# Shaping an antibody Fv against a cyclophilin-like domain

The surface this antibody covers is a patch of strands and loops on a cyclophilin-like domain-containing protein from Bacillaceae. Tyrosine, phenylalanine and tryptophan rings lie there among aliphatic and acidic side chains, offering both nonpolar surface and hydrogen-bonding partners.

Target sequence: MQDTRIKLEFNGHTVIVKMYDHPTSRDFIERLPLSLPFKDYANNEKISVLEEPLTVKDAPAGSKPSAGDLAYFSPWGNLALFYGDYDFSPGLILLGKMEEGGEHIKNMQDETIVRLEKMN

Starting Fv: VH: QVQLVQSGAEVKKPGSSVKVSCKASGGTSYKSDISWVRQAPGQGLEYLGWILVNVNLAKYNEKFKGRVTITADKSTSTAYMELSSLRSEDTAVYYCARSDFTEDDFTALAYWGQGTMVTVSS VL: DVVMTQSPLSLPVTLGQPASISCRSSQSIVSTDGSTMLYWFQQRPGQSPRRLIYKLSNRDSGVPDRFSGSGSGTDFTLKISRVEAEDVGVYYCMQAWGAMYTFGQGTKLEIK

Predicted complex (target, then binder):
């Protein structure tokens, strides 16, 4: 059993994300560490468009996001940090769930650089 | 219904720039994107790039990177495409197009603007 | 880059007869949900492109049922069961599998 966690760091905050284990999440983890700017999207999530798309091998057709989800939207190639819920979203792949610090996502200012890295 | 209305035709001299607008109305504002496609006279369709309107984040076809700038104004639901250092081979109709996002599916280039003719001549 | 190749490039057809346009991709364009990311557009003379078919075989609203899309692997086909005068124009296939979409060269359909 592989329990992989990553941390997100910004503005002195730390968010701990428990990662799911599937091809897309493994592809993402292998690219870490990353430093990425995030912007608010629709007052529901913070997004960052990746320079290179992740694999979508074996991914579900879509997912229903909840607050605290780390996800990837394959049509646009962006990471998403959800702080609200939304309806089922075709092309959305859940990568992990925030276990600690997720309350800090909502108030993140646009263009904040988030450092993403493995915890091990 | 989603409608995309583009700015009017332009006649430009070589070496100048042109900025074409595309105003979107109707439909949902969630997962809103605008793509730009051009068509030279008698030629096929050529994809230039796309923008996420709500966050003003653009991606470009590598072929056009450096000469094309795509921007958006979220408050007016308007996207812009600017092409610099114009040459006669940039004479084309420039189209904007928008994807459709529903609870059932995300599908590319569902709605198209009327097109903007840009003529580059001496 | 995914290259889309259409044939024929010019297609004269007798009114009322069937027409078939082929499109081939340089690689698989199947998404992980099993959808084939192949699109068809019609451009009538003097008009903007109009989407006819999305994700291989789904007709857009208002597209006559004489239009159908099919295919497997990297080979795709748009069929018109009975060509009408209003079908004159150029037809483009497009892949939407990648972040940057690519079009085929277009097939000009004309009435003989």
């Amino acid at each position: 059993m592989q329990d992989t966690r990553i941390k997100l760091e910004f503005n002195g905050h730390t968010v701990i994300v428990k990662m799911y284990d599937h091809p897309t999440s493994r592809d993402f983890i292998e690219r870490l560490p990353l430093s990425l700017p995030f912007k608010d999207y629709a007052n529901n999530e913070k997004i960052s468009v990746l320079e290179e798309p992740l694999t979508v091998k074996d991914a579900p057709a879509g997912s229903k996001p909840s607050a605290g989800d780390l996800a990837y939207f394959s049509p646009w190639g962006n990471l998403a940090l959800f702080y609200g819920d939304y309806d089922f979203s075709p092309g959305l792949i859940l990568l992990g769930k925030m276990e600690e610090g997720g309350e800090h996502i909502k108030n993140m200012q646009d263009e904040t650089i988030v450092r993403l890295e493995k915890m091990n | 219904q989603v409608q995309l209305v583009q700015s009017g035709a332009e006649v430009k001299k070589p070496g100048s720039s042109v900025k074409v607008s595309c105003k979107a109305s109707g439909g949902t504002s969630y997962k809103s994107d605008i793509s730009w496609v051009r068509q030279a006279p008698g030629q096929g369709l050529e994809y230039l790039g796309w923008i996420l309107v709500n966050v003003n984040l653009a991606k470009y076809n590598e072929k056009f990177k450096g000469r094309v700038t795509i921007t958006a104004d979220k408050s007016t639901s308007t996207a812009y495409m600017e092409l610099s250092s114009l040459r006669s081979e940039d004479t084309a109709v420039y189209y904007c197009a928008r994807s459709d996002f529903t609870e059932d599916d995300f599908t590319a280039l569902a709605y198209w603007g009327q097109g903007t003719m840009v003529t580059v001549s001496s | 880059d995914v290259v889309m190749t259409q044939s024929p490039l010019s297609l004269p057809v007798t009114l009322g007869q069937p027409a078939s346009i082929s499109c081939r991709s340089s690689q698989s364009i199947v998404s992980t949900d099993g959808s084939t990311m192949l699109y068809w557009f019609q451009q009538r003379p003097g008009q903007s492109p109009r989407r006819l078919i999305y994700k291989l075989s789904n007709r857009d609203s208002g597209v006559p049922d004489r239009f159908s899309g099919s295919g497997s692997g990297t080979d795709f086909t748009l069929k018109i069961s009975r060509v009408e005068a209003e079908d004159v124009g150029v037809y483009y296939c497009m892949q939407a599998w990648g972040a940057m979409y690519t079009f085929g060269q277009g097939t000009k359909l004309e009435i003989k």

Residues are numbered sequentially along each chain, not by an antibody convention. All structures and shifts in binding described here come from computation, not experiment.

In the starting model, heavy-chain CDR-H1 lies across target Y41, E45, F73 and W76. CDR-H2 covers target K39, Y41, I47, V49 and W76, while CDR-H3 reaches target F73, P75, W76, S89 and P90. Light-chain CDR-L1 meets the target loop carrying V56, A59 and A61.

Round 1. Heavy-chain K31I and S32Y, both in CDR-H1, are expected to reduce affinity sharply relative to the starting design. The lysine rests against target F73 and W76, and the serine makes a backbone hydrogen bond with target Y41. The variant cannot be placed reliably on the target, so its contacts are unknown. Losing a long, positive side chain near target E45 may matter, but the replacements are not tested separately. Both are dropped.

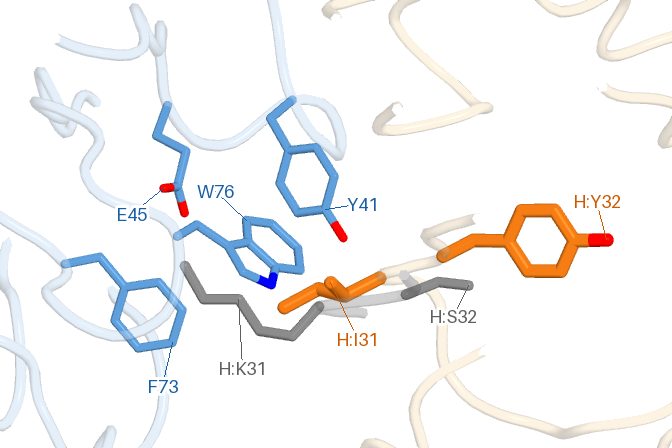
Heavy-chain K31I and S32Y, with old side chains in gray, new ones in orange, and target Y41, E45, F73 and W76 in blue. Each close-up shows one of several predicted models, with close polar atoms joined by dashes; some don't hold up in repeat predictions, and the text doesn't count them.

Round 2. With heavy-chain D105T in CDR-H3, the design underperforms badly in silico. The aspartate only grazes target P90, and the threonine variant has no dependable bound model. Contacts do not explain so large a loss; perhaps aspartate helps shape the loop. The starting design stays.

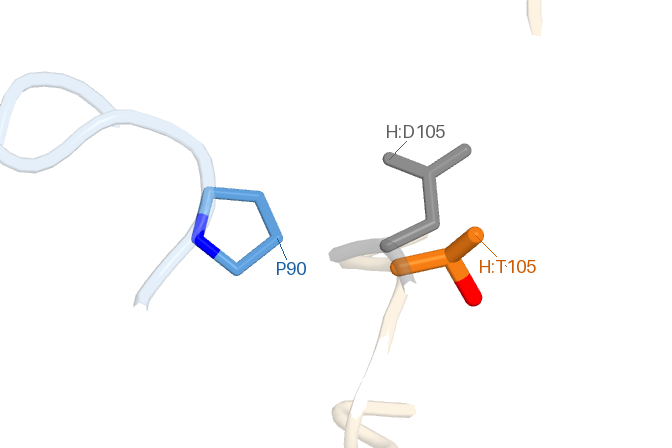
Heavy-chain D105T beside target P90.

Round 3. Heavy-chain K31F and S32Y give what is expected to be a much weaker binder. Phenylalanine could in principle stack with target F73 and W76, where the lysine lies, but no convincing complex emerges. As in round 1, the cause could be the missing lysine, the added tyrosine or both. Neither replacement is kept.

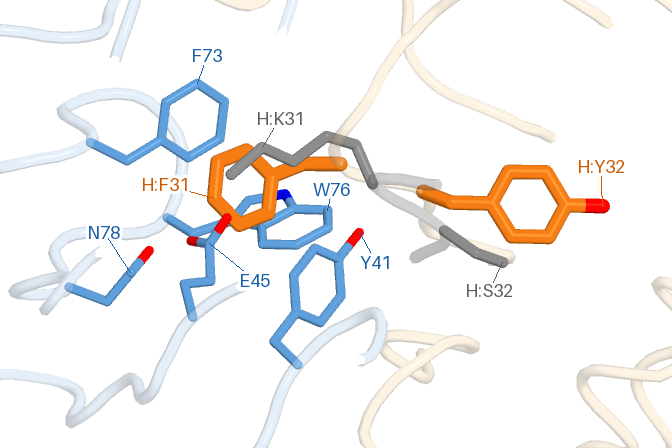
Heavy-chain K31F and S32Y with target Y41, E45, F73, W76 and N78.

Round 4. Light-chain A99P, in CDR-L3, outperforms the starting design in silico. Neither alanine nor proline holds a persistent contact with the target here, so the benefit is probably indirect. Proline restricts the backbone and may steady a useful loop conformation. This becomes the best design so far.

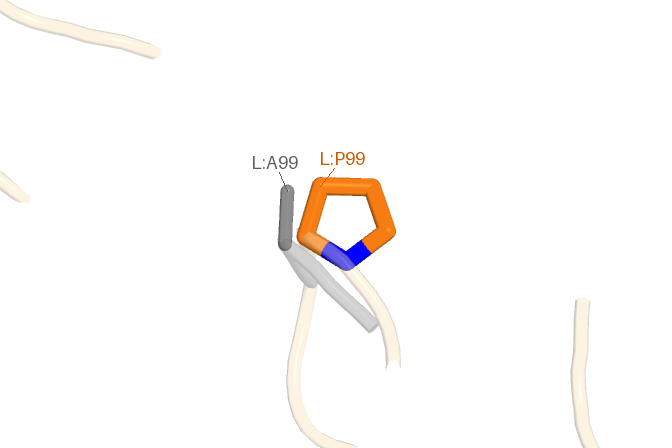
Light-chain A99P, with no target residue near enough to draw.

Round 5. Heavy-chain K31R together with light-chain T32A, in CDR-L1, is expected to enhance affinity. In the best design so far, the lysine forms a salt bridge with target E45. Arginine exchanges this for a hydrogen bond to target S89 and stays against F73 and W76, whose rings plausibly suit its flat, charged tip. The alanine still touches target V56 and A59, but lacks threonine's hydrogen bond to the V56 backbone and its contact with K57. Heavy-chain F101 also trades target P90 for W76. Neither replacement can be credited alone, and both are carried forward.

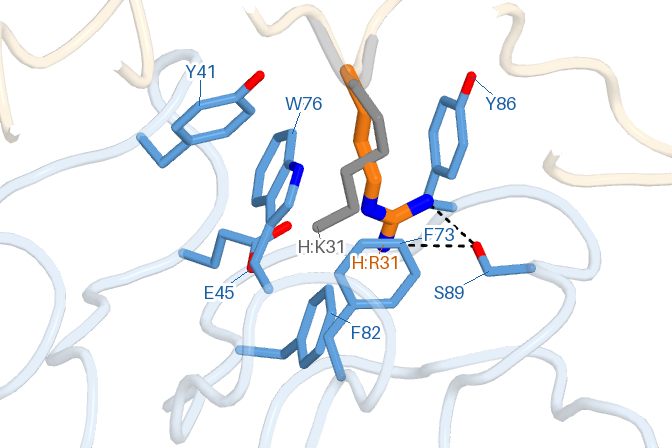
Heavy-chain K31R among target residues including E45, F73, W76 and S89.

Round 6. Pairing heavy-chain Y30M in CDR-H1 with F101I in CDR-H3 is expected to reduce affinity greatly. The tyrosine nestles among target Y41, A42, N44, E45 and Y86, hydrogen bonding to N44 and E45, while the phenylalanine meets target F73 and W76. The variant yields no trustworthy pose. Aliphatic side chains probably cannot replace one or both rings, and the pair is discarded.

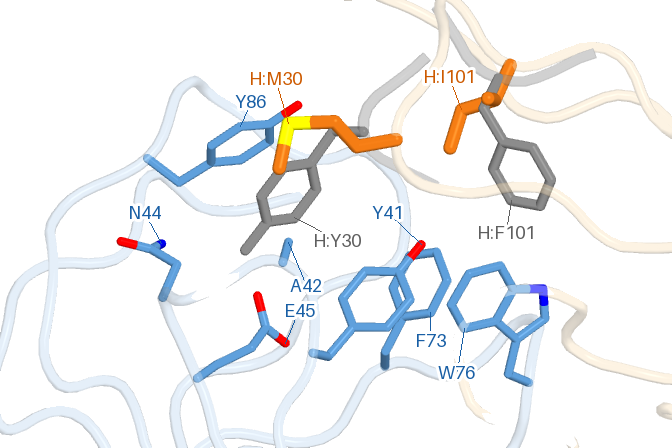
Heavy-chain Y30M and F101I with target Y41, A42, N44, E45, F73, W76 and Y86.

Round 7. A variant carrying heavy-chain Y30A and, in CDR-H3, D104G underperforms by a wide margin in silico. Its placement on the target is uncertain. Alanine removes the ring and hydroxyl that engage the target around N44 and E45. The aspartate merely brushes target P90, although glycine could loosen its loop. Either change might be responsible, and neither is retained.

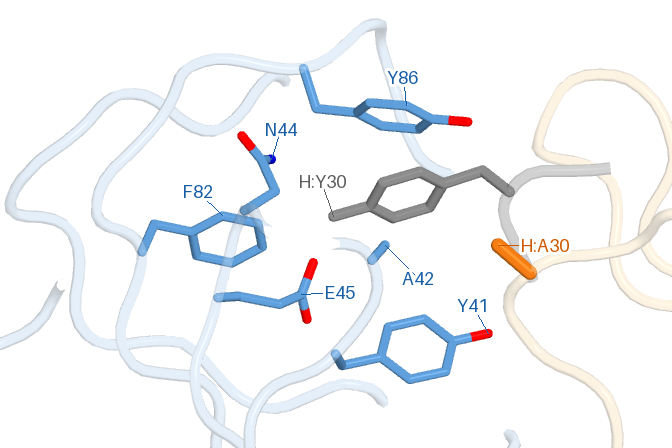
Heavy-chain Y30A with target Y41, A42, N44, E45, F82 and Y86.

Round 8. Heavy-chain S32F is expected to make a stronger binder. Serine's backbone hydrogen bond with target Y41 gives way to glancing contact with Y41 and W76, and heavy-chain E103 now leans on target F88. These changes hardly explain the gain, though the ring may support the neighbouring loops. Since an aromatic residue fits here, rounds 1 and 3 more likely suffer from the change at heavy-chain position 31 or from tyrosine's hydroxyl. The phenylalanine is kept.

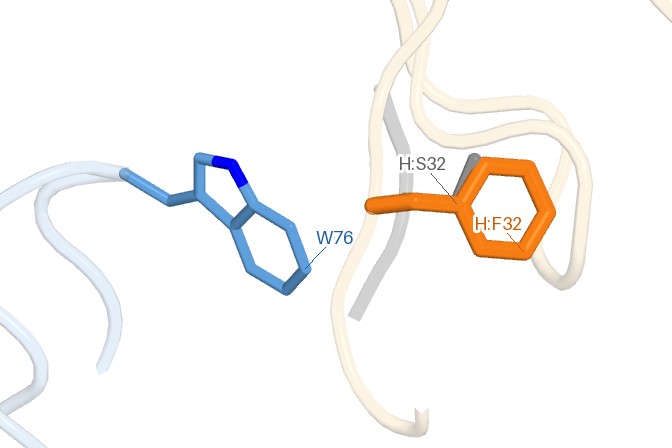
Heavy-chain S32F next to target W76.

Round 9. Heavy-chain R31T severely underperforms the best design so far in silico. Arginine at this stage forms a salt bridge with target E45, hydrogen bonds to S89 and lies against F73 and W76. With threonine, no reliable complex is predicted. This single replacement suggests that the position needs reach, positive charge or both, so arginine stays.

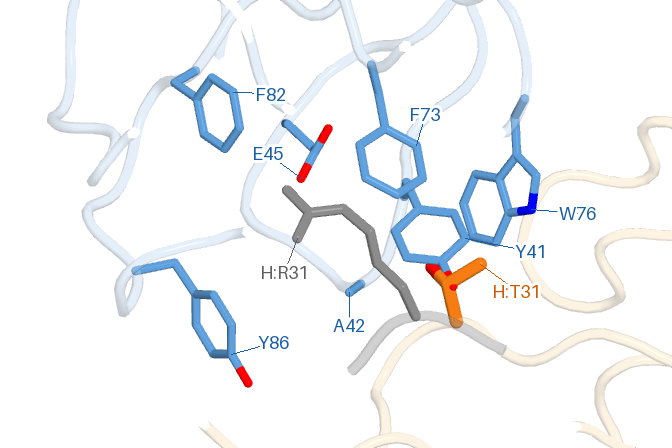
Heavy-chain R31T laid onto the earlier design's pose, near target residues including Y41, E45, F73 and W76.

Round 10. Light-chain W97F, in CDR-L3, is expected to leave affinity about the same. Neither ring engages the target consistently, which may be why their size matters little. The tryptophan remains.

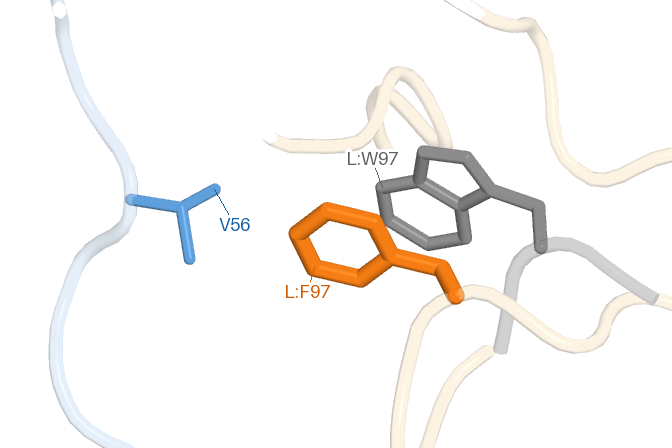
Light-chain W97F with target V56.

Round 11. With heavy-chain V55I in CDR-H2 and S99N in CDR-H3, the design is expected to be a stronger binder. Isoleucine preserves valine's backbone hydrogen bond with target K39 and its contacts with K39, Y41 and I47, perhaps filling that strand surface more fully. Neither serine nor asparagine has a lasting target contact. Elsewhere, light-chain A32 regains target A59 and light-chain P99 reaches target W76, while heavy-chain R31 loses its salt bridge and heavy-chain E103 leaves target F88. Both replacements go forward, with their separate contributions unknown.

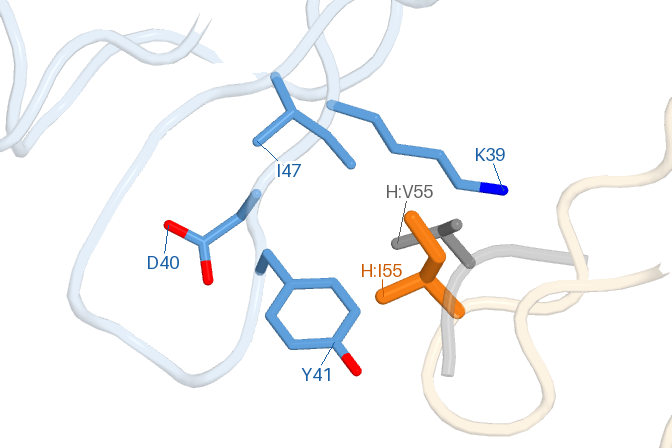
Heavy-chain V55I with target K39, D40, Y41 and I47.

Round 12. The combination of heavy-chain N54Y, in CDR-H2, and D105W underperforms in silico. The larger rings find no new partners: tyrosine sits against target Y41 as asparagine does, and tryptophan, like aspartate, only skims target P90. Heavy-chain F101 loses target P75, although light-chain P99 gains target P53 and heavy-chain E103 escapes the like charge of target D87. These mixed shifts give no clear cause, and the pair is set aside.

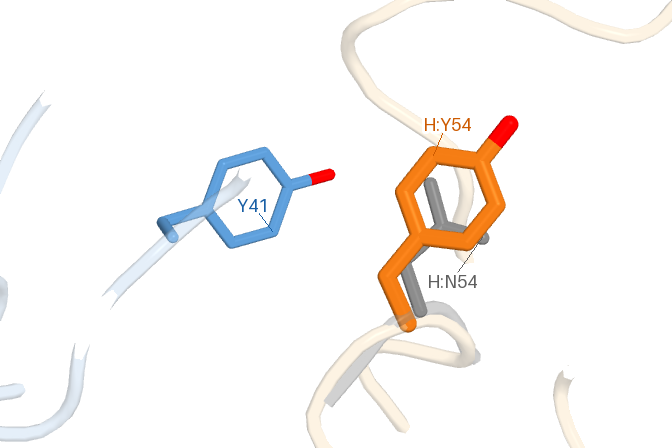
Heavy-chain N54Y beside target Y41.

Round 13. Heavy-chain Y30T and D105T are expected to yield a far weaker binder. Heavy-chain T30 keeps the backbone hydrogen bond with target Y41, touches A42 and adds a hydrogen bond to Y86, but loses N44, E45 and the ring's packing against Y41 and Y86. Heavy-chain position 105 remains at the fringe of target P90. Heavy-chain E103 again moves clear of target D87, apparently too little to compensate. Neither replacement is adopted.

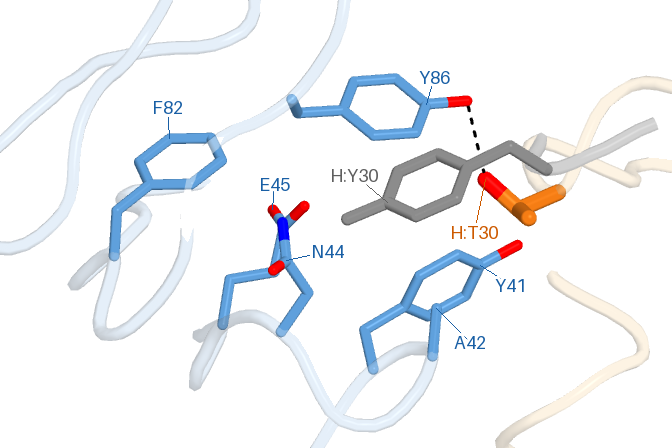
Heavy-chain Y30T with target Y41, A42, N44, E45, F82 and Y86.

Round 14. Heavy-chain L52F, in CDR-H2, is expected to reduce affinity steeply. Phenylalanine keeps leucine's contact with target W76 and adds V49. However, heavy-chain W50 and light-chain P99 lose target W76, and heavy-chain F101 loses target P75. The bulkier ring probably disrupts a close-fitting cluster around the target tryptophan. Leucine stays.

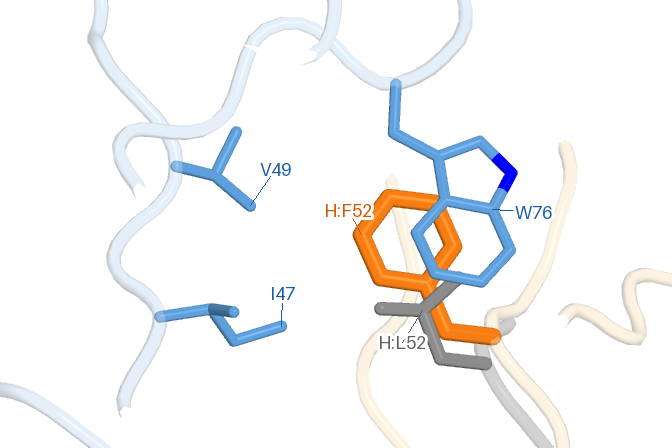
Heavy-chain L52F with target I47, V49 and W76.

Round 15. On its own, heavy-chain Y30T underperforms in silico and is not kept. Threonine retains the backbone hydrogen bond with target Y41 and bonds to Y86, but tyrosine's broad packing and its hydrogen bonds to target N44 and E45 disappear. The loss is milder than in round 13, suggesting that heavy-chain D105T adds its own penalty there, consistent with round 2.

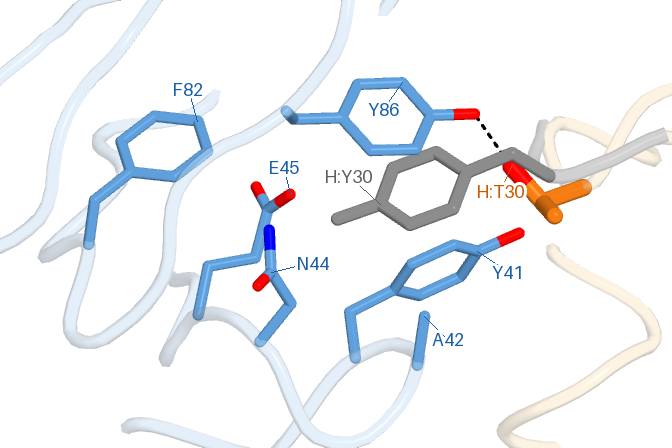
Heavy-chain Y30T amid target Y41, A42, N44, E45, F82 and Y86.

The best design overall comes from round 11. It carries heavy-chain K31R, S32F, V55I and S99N with light-chain T32A and A99P. Its interface is modelled with confidence, and it is expected to be a much stronger binder than the start.

Final Fv: VH: QVQLVQSGAEVKKPGSSVKVSCKASGGTSYRFDISWVRQAPGQGLEYLGWILVNINLAKYNEKFKGRVTITADKSTSTAYMELSSLRSEDTAVYYCARNDFTEDDFTALAYWGQGTMVTVSS VL: DVVMTQSPLSLPVTLGQPASISCRSSQSIVSADGSTMLYWFQQRPGQSPRRLIYKLSNRDSGVPDRFSGSGSGTDFTLKISRVEAEDVGVYYCMQAWGPMYTFGQGTKLEIK

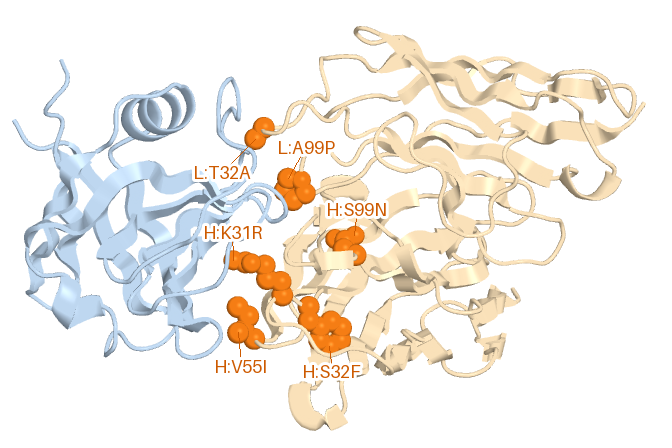
The whole final complex, with the target in pale blue, the binder in pale orange and side chains that differ from the start as orange spheres.

Against this target, the predictions favor a heavy chain fitted closely around target Y41, F73 and W76. Heavy-chain position 30 does best as tyrosine, combining ring packing with hydrogen bonds to target N44 and E45. Heavy-chain position 31 favors a long, positive side chain against target F73 and W76, and its neighbour at 32 prefers phenylalanine to serine. Heavy-chain D33, W50, L52 and F101 join light-chain P99 around target W76, while a branched aliphatic residue at heavy-chain 55 covers target K39, Y41 and I47.

The predictions argue against short or uncharged residues at heavy-chain 31, removing the ring at heavy-chain 30, and enlarging heavy-chain L52 to phenylalanine. They also favor keeping heavy-chain D105 and light-chain P99, whose effects suggest that loop shape matters even where direct contact is sparse.